Minibinder design against a Vibrio cholerae transport protein

A methionine sits on one of the strands that form this site, offering a flexible, nonpolar side chain to a binder. The target is an antibiotic transport system ATP-binding protein from Vibrio cholerae, and the binder has 64 residues. Every structure and binding effect here comes from a computer model's assessment of the interface, and none is measured.

Target sequence: MFDLSAQGTTILVTTHYMDEAERCHRLAIMEAGEIRADDEPEKLMQQMGVNVVEIKAPALRSLKEQLLNFSQVRSAAQLGIRLRVLVHRDVIDPILWLRHTFPQLAAAELTLARPSLEDVFVTVTGKGRQ

Starting binder: GPPKVYALVPPDLDPDEEVTVRFKGRTLTVRANGILAKEELAEFSDEDLRELLRLIAAAFRRAR

Predicted complex (target, then binder):
Amino acid sequence: MFDLSAQGTTILVTTHYMDEAERCHRLAIMEAGEIRADDEPEKLMQQMGVNVVEIKAPALRSLKEQLLNFSQVRSAAQLGIRLRVLVHRDVIDPILWLRHTFPQLAAAELTLARPSLEDVFVTVTGKGRQ
Amino acid sequence: GPPKVYALVPPDLDPDEEVTVRFKGRTLTVRANGILAKEELAEFSDEDLRELLRLIAAAFRRAR
């Protein structure tokens, strides 16, 4: 499939899987009959205006609910054993901000993560605040 | 060569759903989860492909 595109053939792929979409040369995010974003995957991820922090801690559902009360947090979503938190880029040190704001995170594993297409999807559709 | 264009469909569409769109004298059938590899896509400019994507998105909206 992707080898055909390297030969100059134009292919339209529709997929529900973000890891497949991320490997495409260009993508459009469709939601509710509208194109919400349309650019190269790397540019979409770069242009979100957030830093992504993964949190490994107990009680992630409760933490998610608390995080979403802050305007600095654009999105919080649980992905397996981690909570993926999108923090507005106006927050210079998002890890320090999280540890200061949430004392239960003082010893938790907090890691800056690369933005992903799932992050772009939740950002442009607003689903990351549910 | 012409730009390559790929579309992403959100997970909330039925993967078996498909629509038919008419664009520049052609009839194209697009599945919610699938591949469309046609020679005529290579003829389309980047602007044409963007318009086609809008038509596809609108077609899925009407089918719902």

That methionine, target Met30, initially touches binder Pro10, Leu13, Ala57 and Phe60. Each candidate is made from the incumbent, the best design so far.

Candidate 1, L8N+V9Y+R50E, is predicted to bind more weakly. In the incumbent, first-strand Leu8 rests against target Ala28, Val9 grazes target Thr15 and Met30, and second-helix Arg50 forms a salt bridge with target Asp38. The mutant cannot be placed reliably, so its contacts offer no explanation.

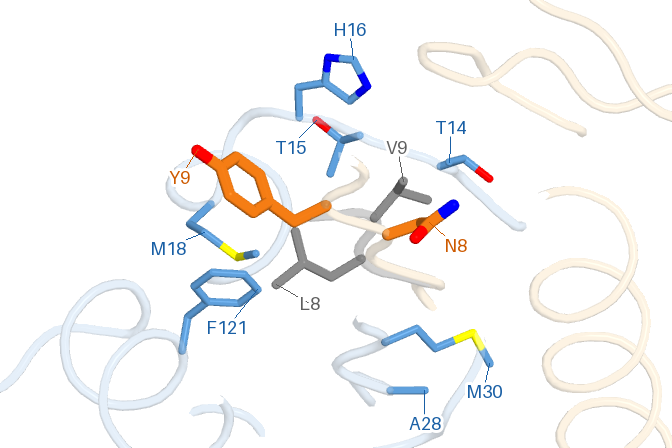
V9Y and L8N near target Thr15, Ala28 and Met30, with old side chains gray, new ones orange and target residues blue. Here and below, any dashes link polar atoms that lie close in one sampled model; some don't hold up in repeat predictions, and the text doesn't count them.

For candidate 2, D46E+L49V+R50Y in the second helix, the predicted effect is negative. Tyr50 lies against target Asp38 without the salt bridge, while Glu46 and Val49 only brush target Arg26 and Thr10, respectively. The lost charge pair may matter, but the mutations cannot be separated.

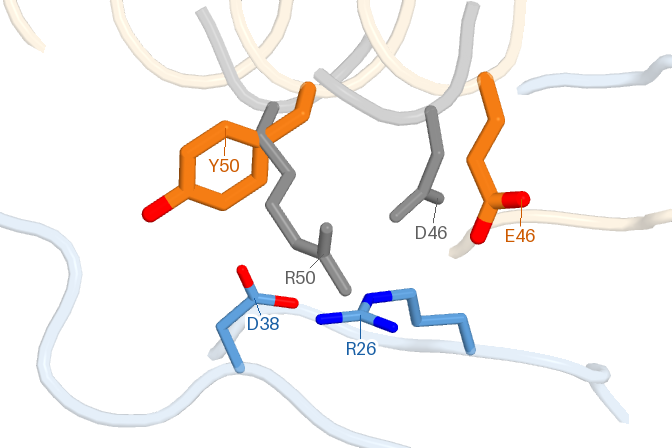
R50Y and D46E beside target Arg26 and Asp38.

Candidate 3, P10N, leaves predicted binding about the same. At the end of the first strand, asparagine keeps the contact with target Met30 and trades a backbone hydrogen bond to target His16 for one to Thr15, apparently an even exchange. The starting design remains the incumbent.

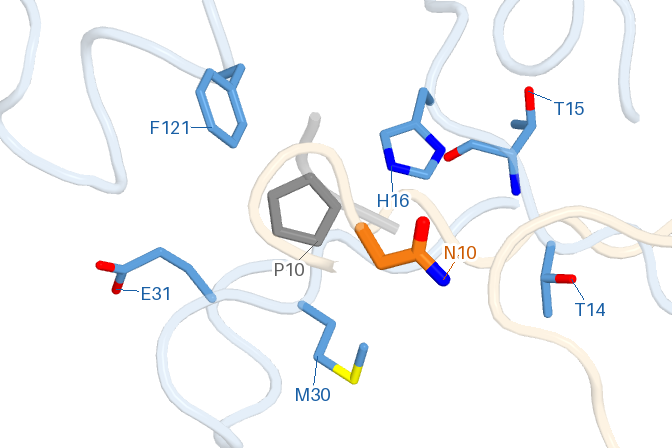
P10N with target Thr15, His16 and Met30.

Candidate 4, V5T, is predicted to boost binding. Valine in this first-strand position only skims target Ile11 and Arg26. Threonine settles against Ile11 and Cys24, pairs its backbone with His25 and Arg26, and hydrogen-bonds to the His25 backbone. It keeps valine's strand-friendly branched shape while adding a hydroxyl, which plausibly secures the pairing. V5T is carried forward.

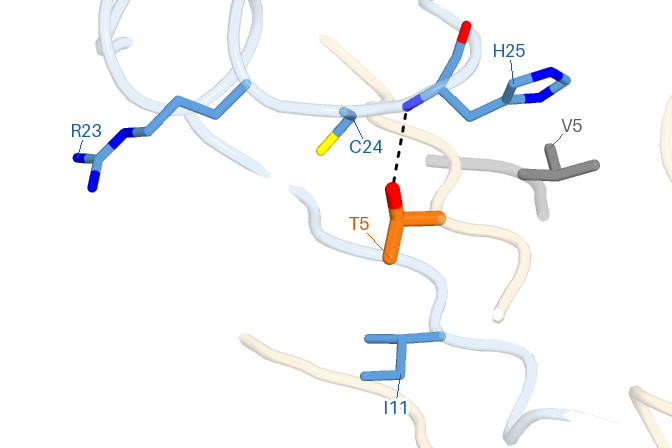
V5T near target Ile11, Cys24 and His25, with the old binder laid onto the new pose.

With candidate 5, K4R+P11R, the modelled interface improves. Arg4 keeps lysine's backbone pairing with target Ile11, extends it to Thr9 and hydrogen-bonds to Thr10. In the binder loop, Pro11 touched target Met30; Arg11 instead reaches His16, Met18 and Phe121 and forms a salt bridge with Glu118. Arginine's long stem and charged tip seem suited to this mixed patch, though either mutation could account for the gain. Both are kept.

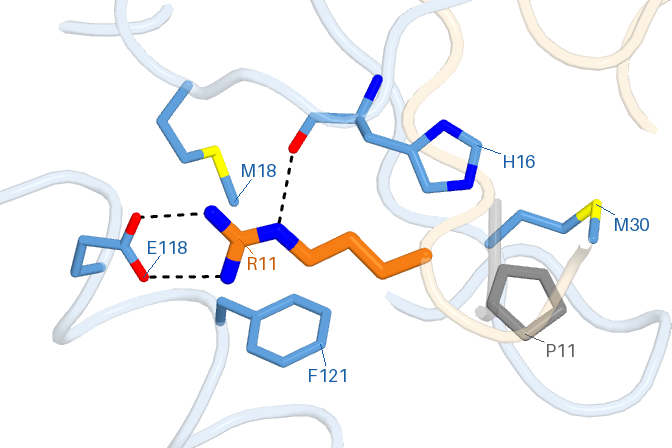
P11R among target His16, Met18, Glu118 and Phe121.

Candidate 6, R50G, has an essentially neutral predicted effect and is not kept. Glycine gives up most of the contact with target Asp38, but also removes a positive charge near target Arg26. The two changes may cancel.

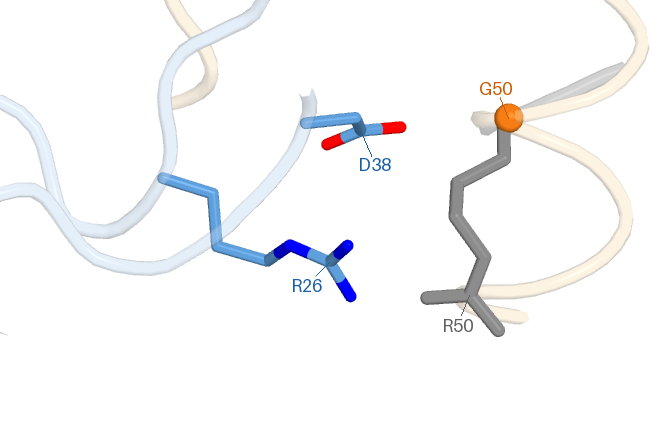
R50G beside target Arg26 and Asp38.

Candidate 7, L13V, is predicted to bind more tightly and becomes the incumbent. The shorter loop residue keeps its backbone hydrogen bond to target His16 and loses contact with Met30. These contacts do not explain the gain.

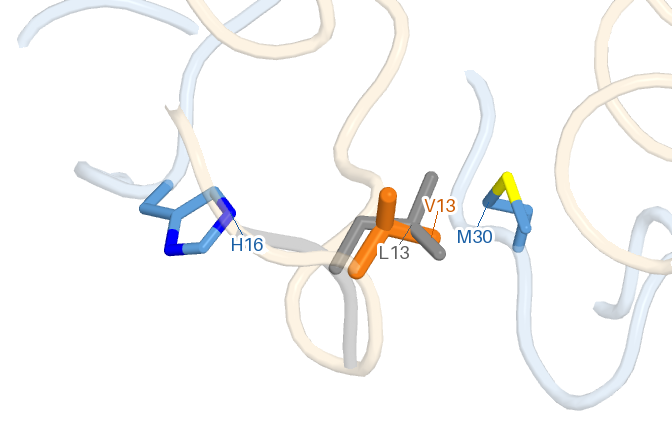
L13V with target His16 and Met30.

In candidate 8, L53M, the modelled interface deteriorates. This second-helix residue still touches target Leu12 and now reaches Ala28, but binder Leu8 loses its side-on contact with target Thr14, and Arg11 lets go of target His16. The longer side chain may unsettle its neighbours in this setting.

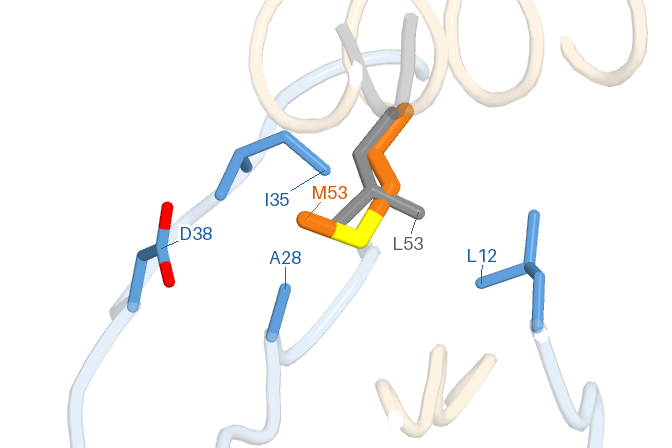
L53M near target Leu12, Ala28 and Ile35.

Candidate 9, R4L, is predicted to diminish binding. Leucine retains backbone pairing with target Ile11 and touches His25, but the pairing with Thr9 disappears, and the bond to Thr10 now comes from the binder backbone. A long polar side chain seems to suit these threonines better.

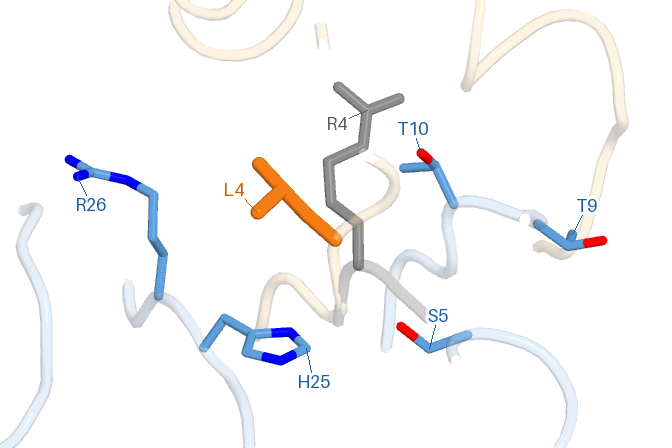
R4L near target Thr9, Thr10 and His25.

The predicted effect of candidate 10, T5R+R50H, is strongly negative. Arg5 keeps the backbone pairing and reaches target Ser5 and Arg23, but loses threonine's contact with Ile11 and its side-chain bonds to His25. His50 leaves target Asp38 and bonds to Arg26. Losing the compact hydroxyl is a plausible cause, although neither mutation is isolated.

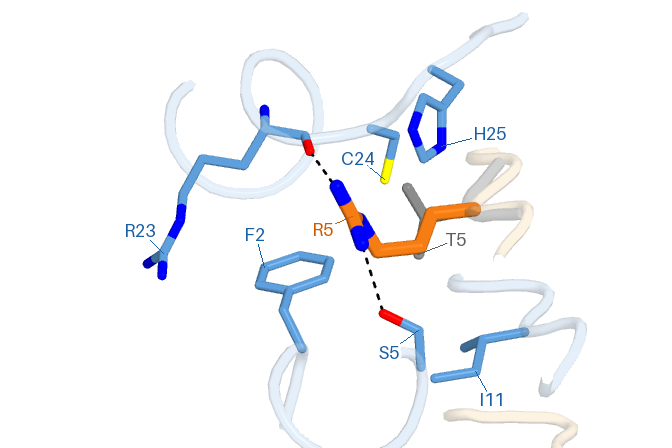
T5R among target Ser5, Ile11, Arg23 and His25.

Candidate 11, A57G, is predicted to bind more weakly. Alanine's methyl group on the second helix nestles against target Met30 and Gly33, which glycine hardly reaches. Glycine probably leaves a gap and may also loosen the helix.

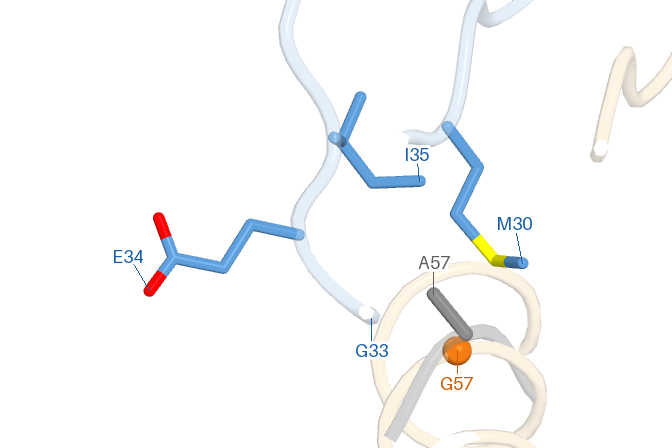
A57G facing target Met30 and Gly33.

With candidate 12, R11W+L41F+A57R, the modelled interface deteriorates sharply. Trp11 still touches target Met18 and Phe121 but loses the Glu118 salt bridge and the bond to His16. First-helix residue 41 shifts from target Thr10 to Leu12, and Arg57 abandons target Met30 and Gly33 for Ile35 and a salt bridge with Asp38. The new contacts apparently fail to replace the old.

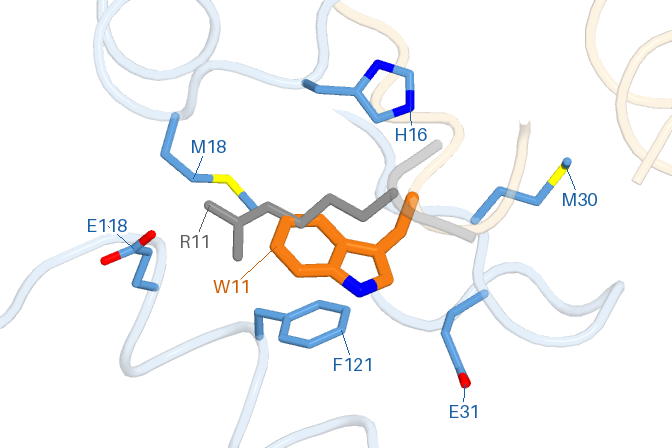
R11W among target His16, Met18, Glu118 and Phe121.

Candidate 13, L8M+D14E+A57L, is predicted to diminish binding greatly. Met8 preserves the backbone pairing but loses leucine's contacts with target Ala28 and Met30. Leu57 keeps target Met30 and loses Gly33, while binder residue 14 stays at the fringe of target His16. A poorer nonpolar fit around Met30 is a reasonable inference.

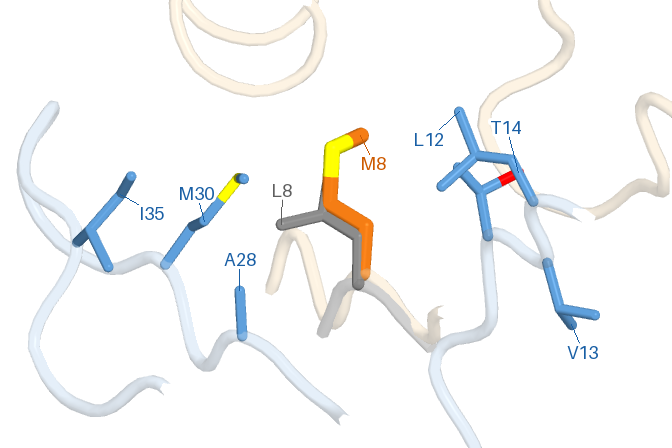
L8M near target Thr14, Ala28 and Met30.

Candidate 14, D12Y+L36W, is predicted to bind far more weakly. Loop residue Tyr12 stays against target Glu31 and reaches Lys127, but drops aspartate's hydrogen bond to the Ala32 backbone. On the fourth strand, Trp36 keeps leucine's contacts with target Leu12. Binder Arg11 also loses target His16, so the added bulk may displace the loop.

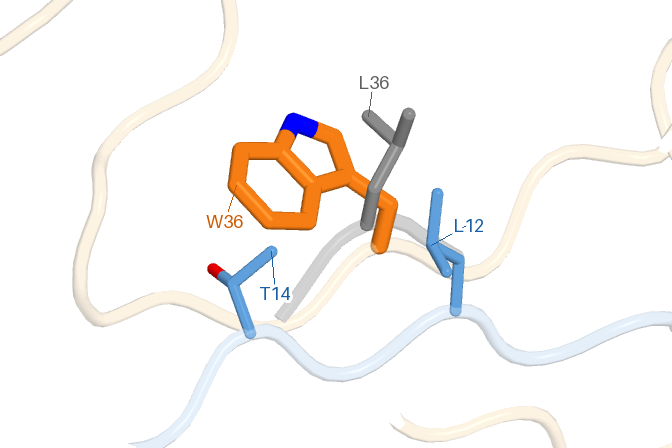
L36W beside target Leu12 and Thr14.

For candidate 15, F60D+R61L, the predicted effect is strongly negative. Near the end of the second helix, Phe60 covered target Met30, whereas aspartate makes no lasting contact. Leu61 loses arginine's hold on target Ala32 and Gly33. Together the mutations appear to release this end of the helix.

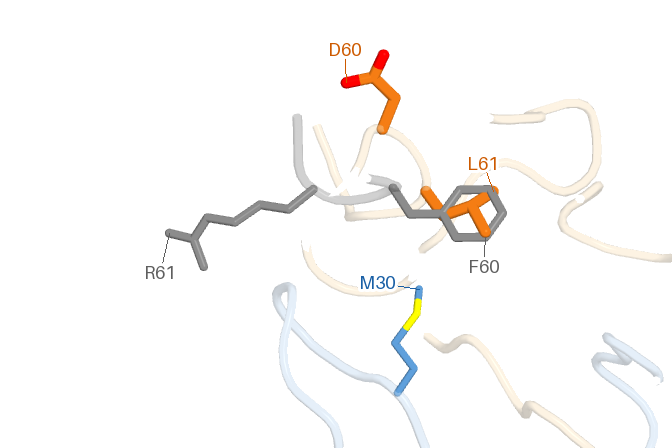
R61L and F60D near target Met30, with the old binder laid onto the new pose.

Candidate 16, P3L+P10N+L53M, is predicted to boost binding, and all three mutations are kept. Leu3 adds target Ile11 to proline's contacts with Thr9 and His25, and neighbouring binder Pro2 gains backbone pairing with target Thr9. Asn10 adds pairing with target Thr15, while Met53 only grazes target Leu12 and Ile35. Alone, P10N was neutral on an earlier incumbent and L53M was unfavourable. That points toward P3L, since leucine fits a strand more readily than proline, but the mutations may depend on one another.

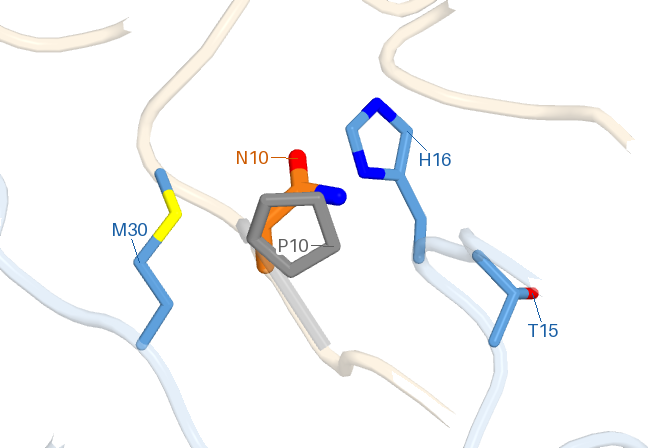
P10N beside target Thr15, His16 and Met30.

Candidate 16 is the best design overall, carrying P3L+K4R+V5T+P10N+P11R+L13V+L53M. It is predicted to bind far more tightly than the start, with a confidently modelled interface.

Final binder: GPLRTYALVNRDVDPDEEVTVRFKGRTLTVRANGILAKEELAEFSDEDLRELMRLIAAAFRRAR

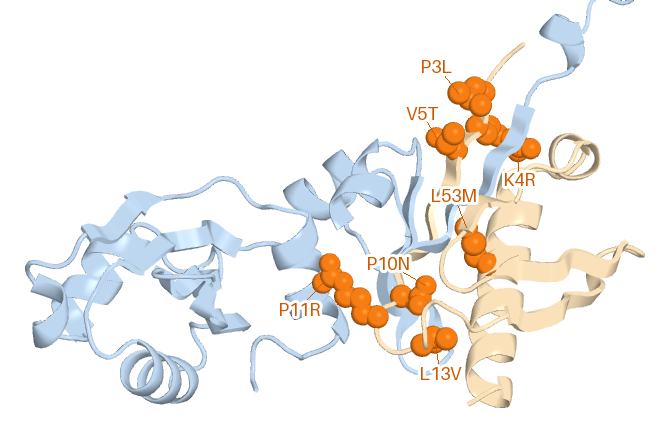
The final complex, with the target pale blue, the binder pale orange and side chains that differ from the start as orange spheres.

The predictions favor a binder whose residues 2 to 10 pair with two target strands, Thr9 to Thr15 on one side and the stretch from His25 to Met30 on the other. Along this binder strand they favor a long polar arginine at position 4 and a compact, hydrogen-bonding threonine at 5. Leucines at 3 and 8 and an arginine at 11 facing target Glu118 also look favourable, though that evidence comes from combined mutations. Valine is preferred to leucine at 13, for no clear structural reason.

On the second helix, the predictions favor a small alanine at 57 and probably a nonpolar ring at 60, both against target Met30, while Arg50 appears dispensable. They argue against leucine at 4 and glycine at 57 and, less certainly, against bulky replacements at 5, 12, 36 and 57, tryptophan at 11 and a charge at 60.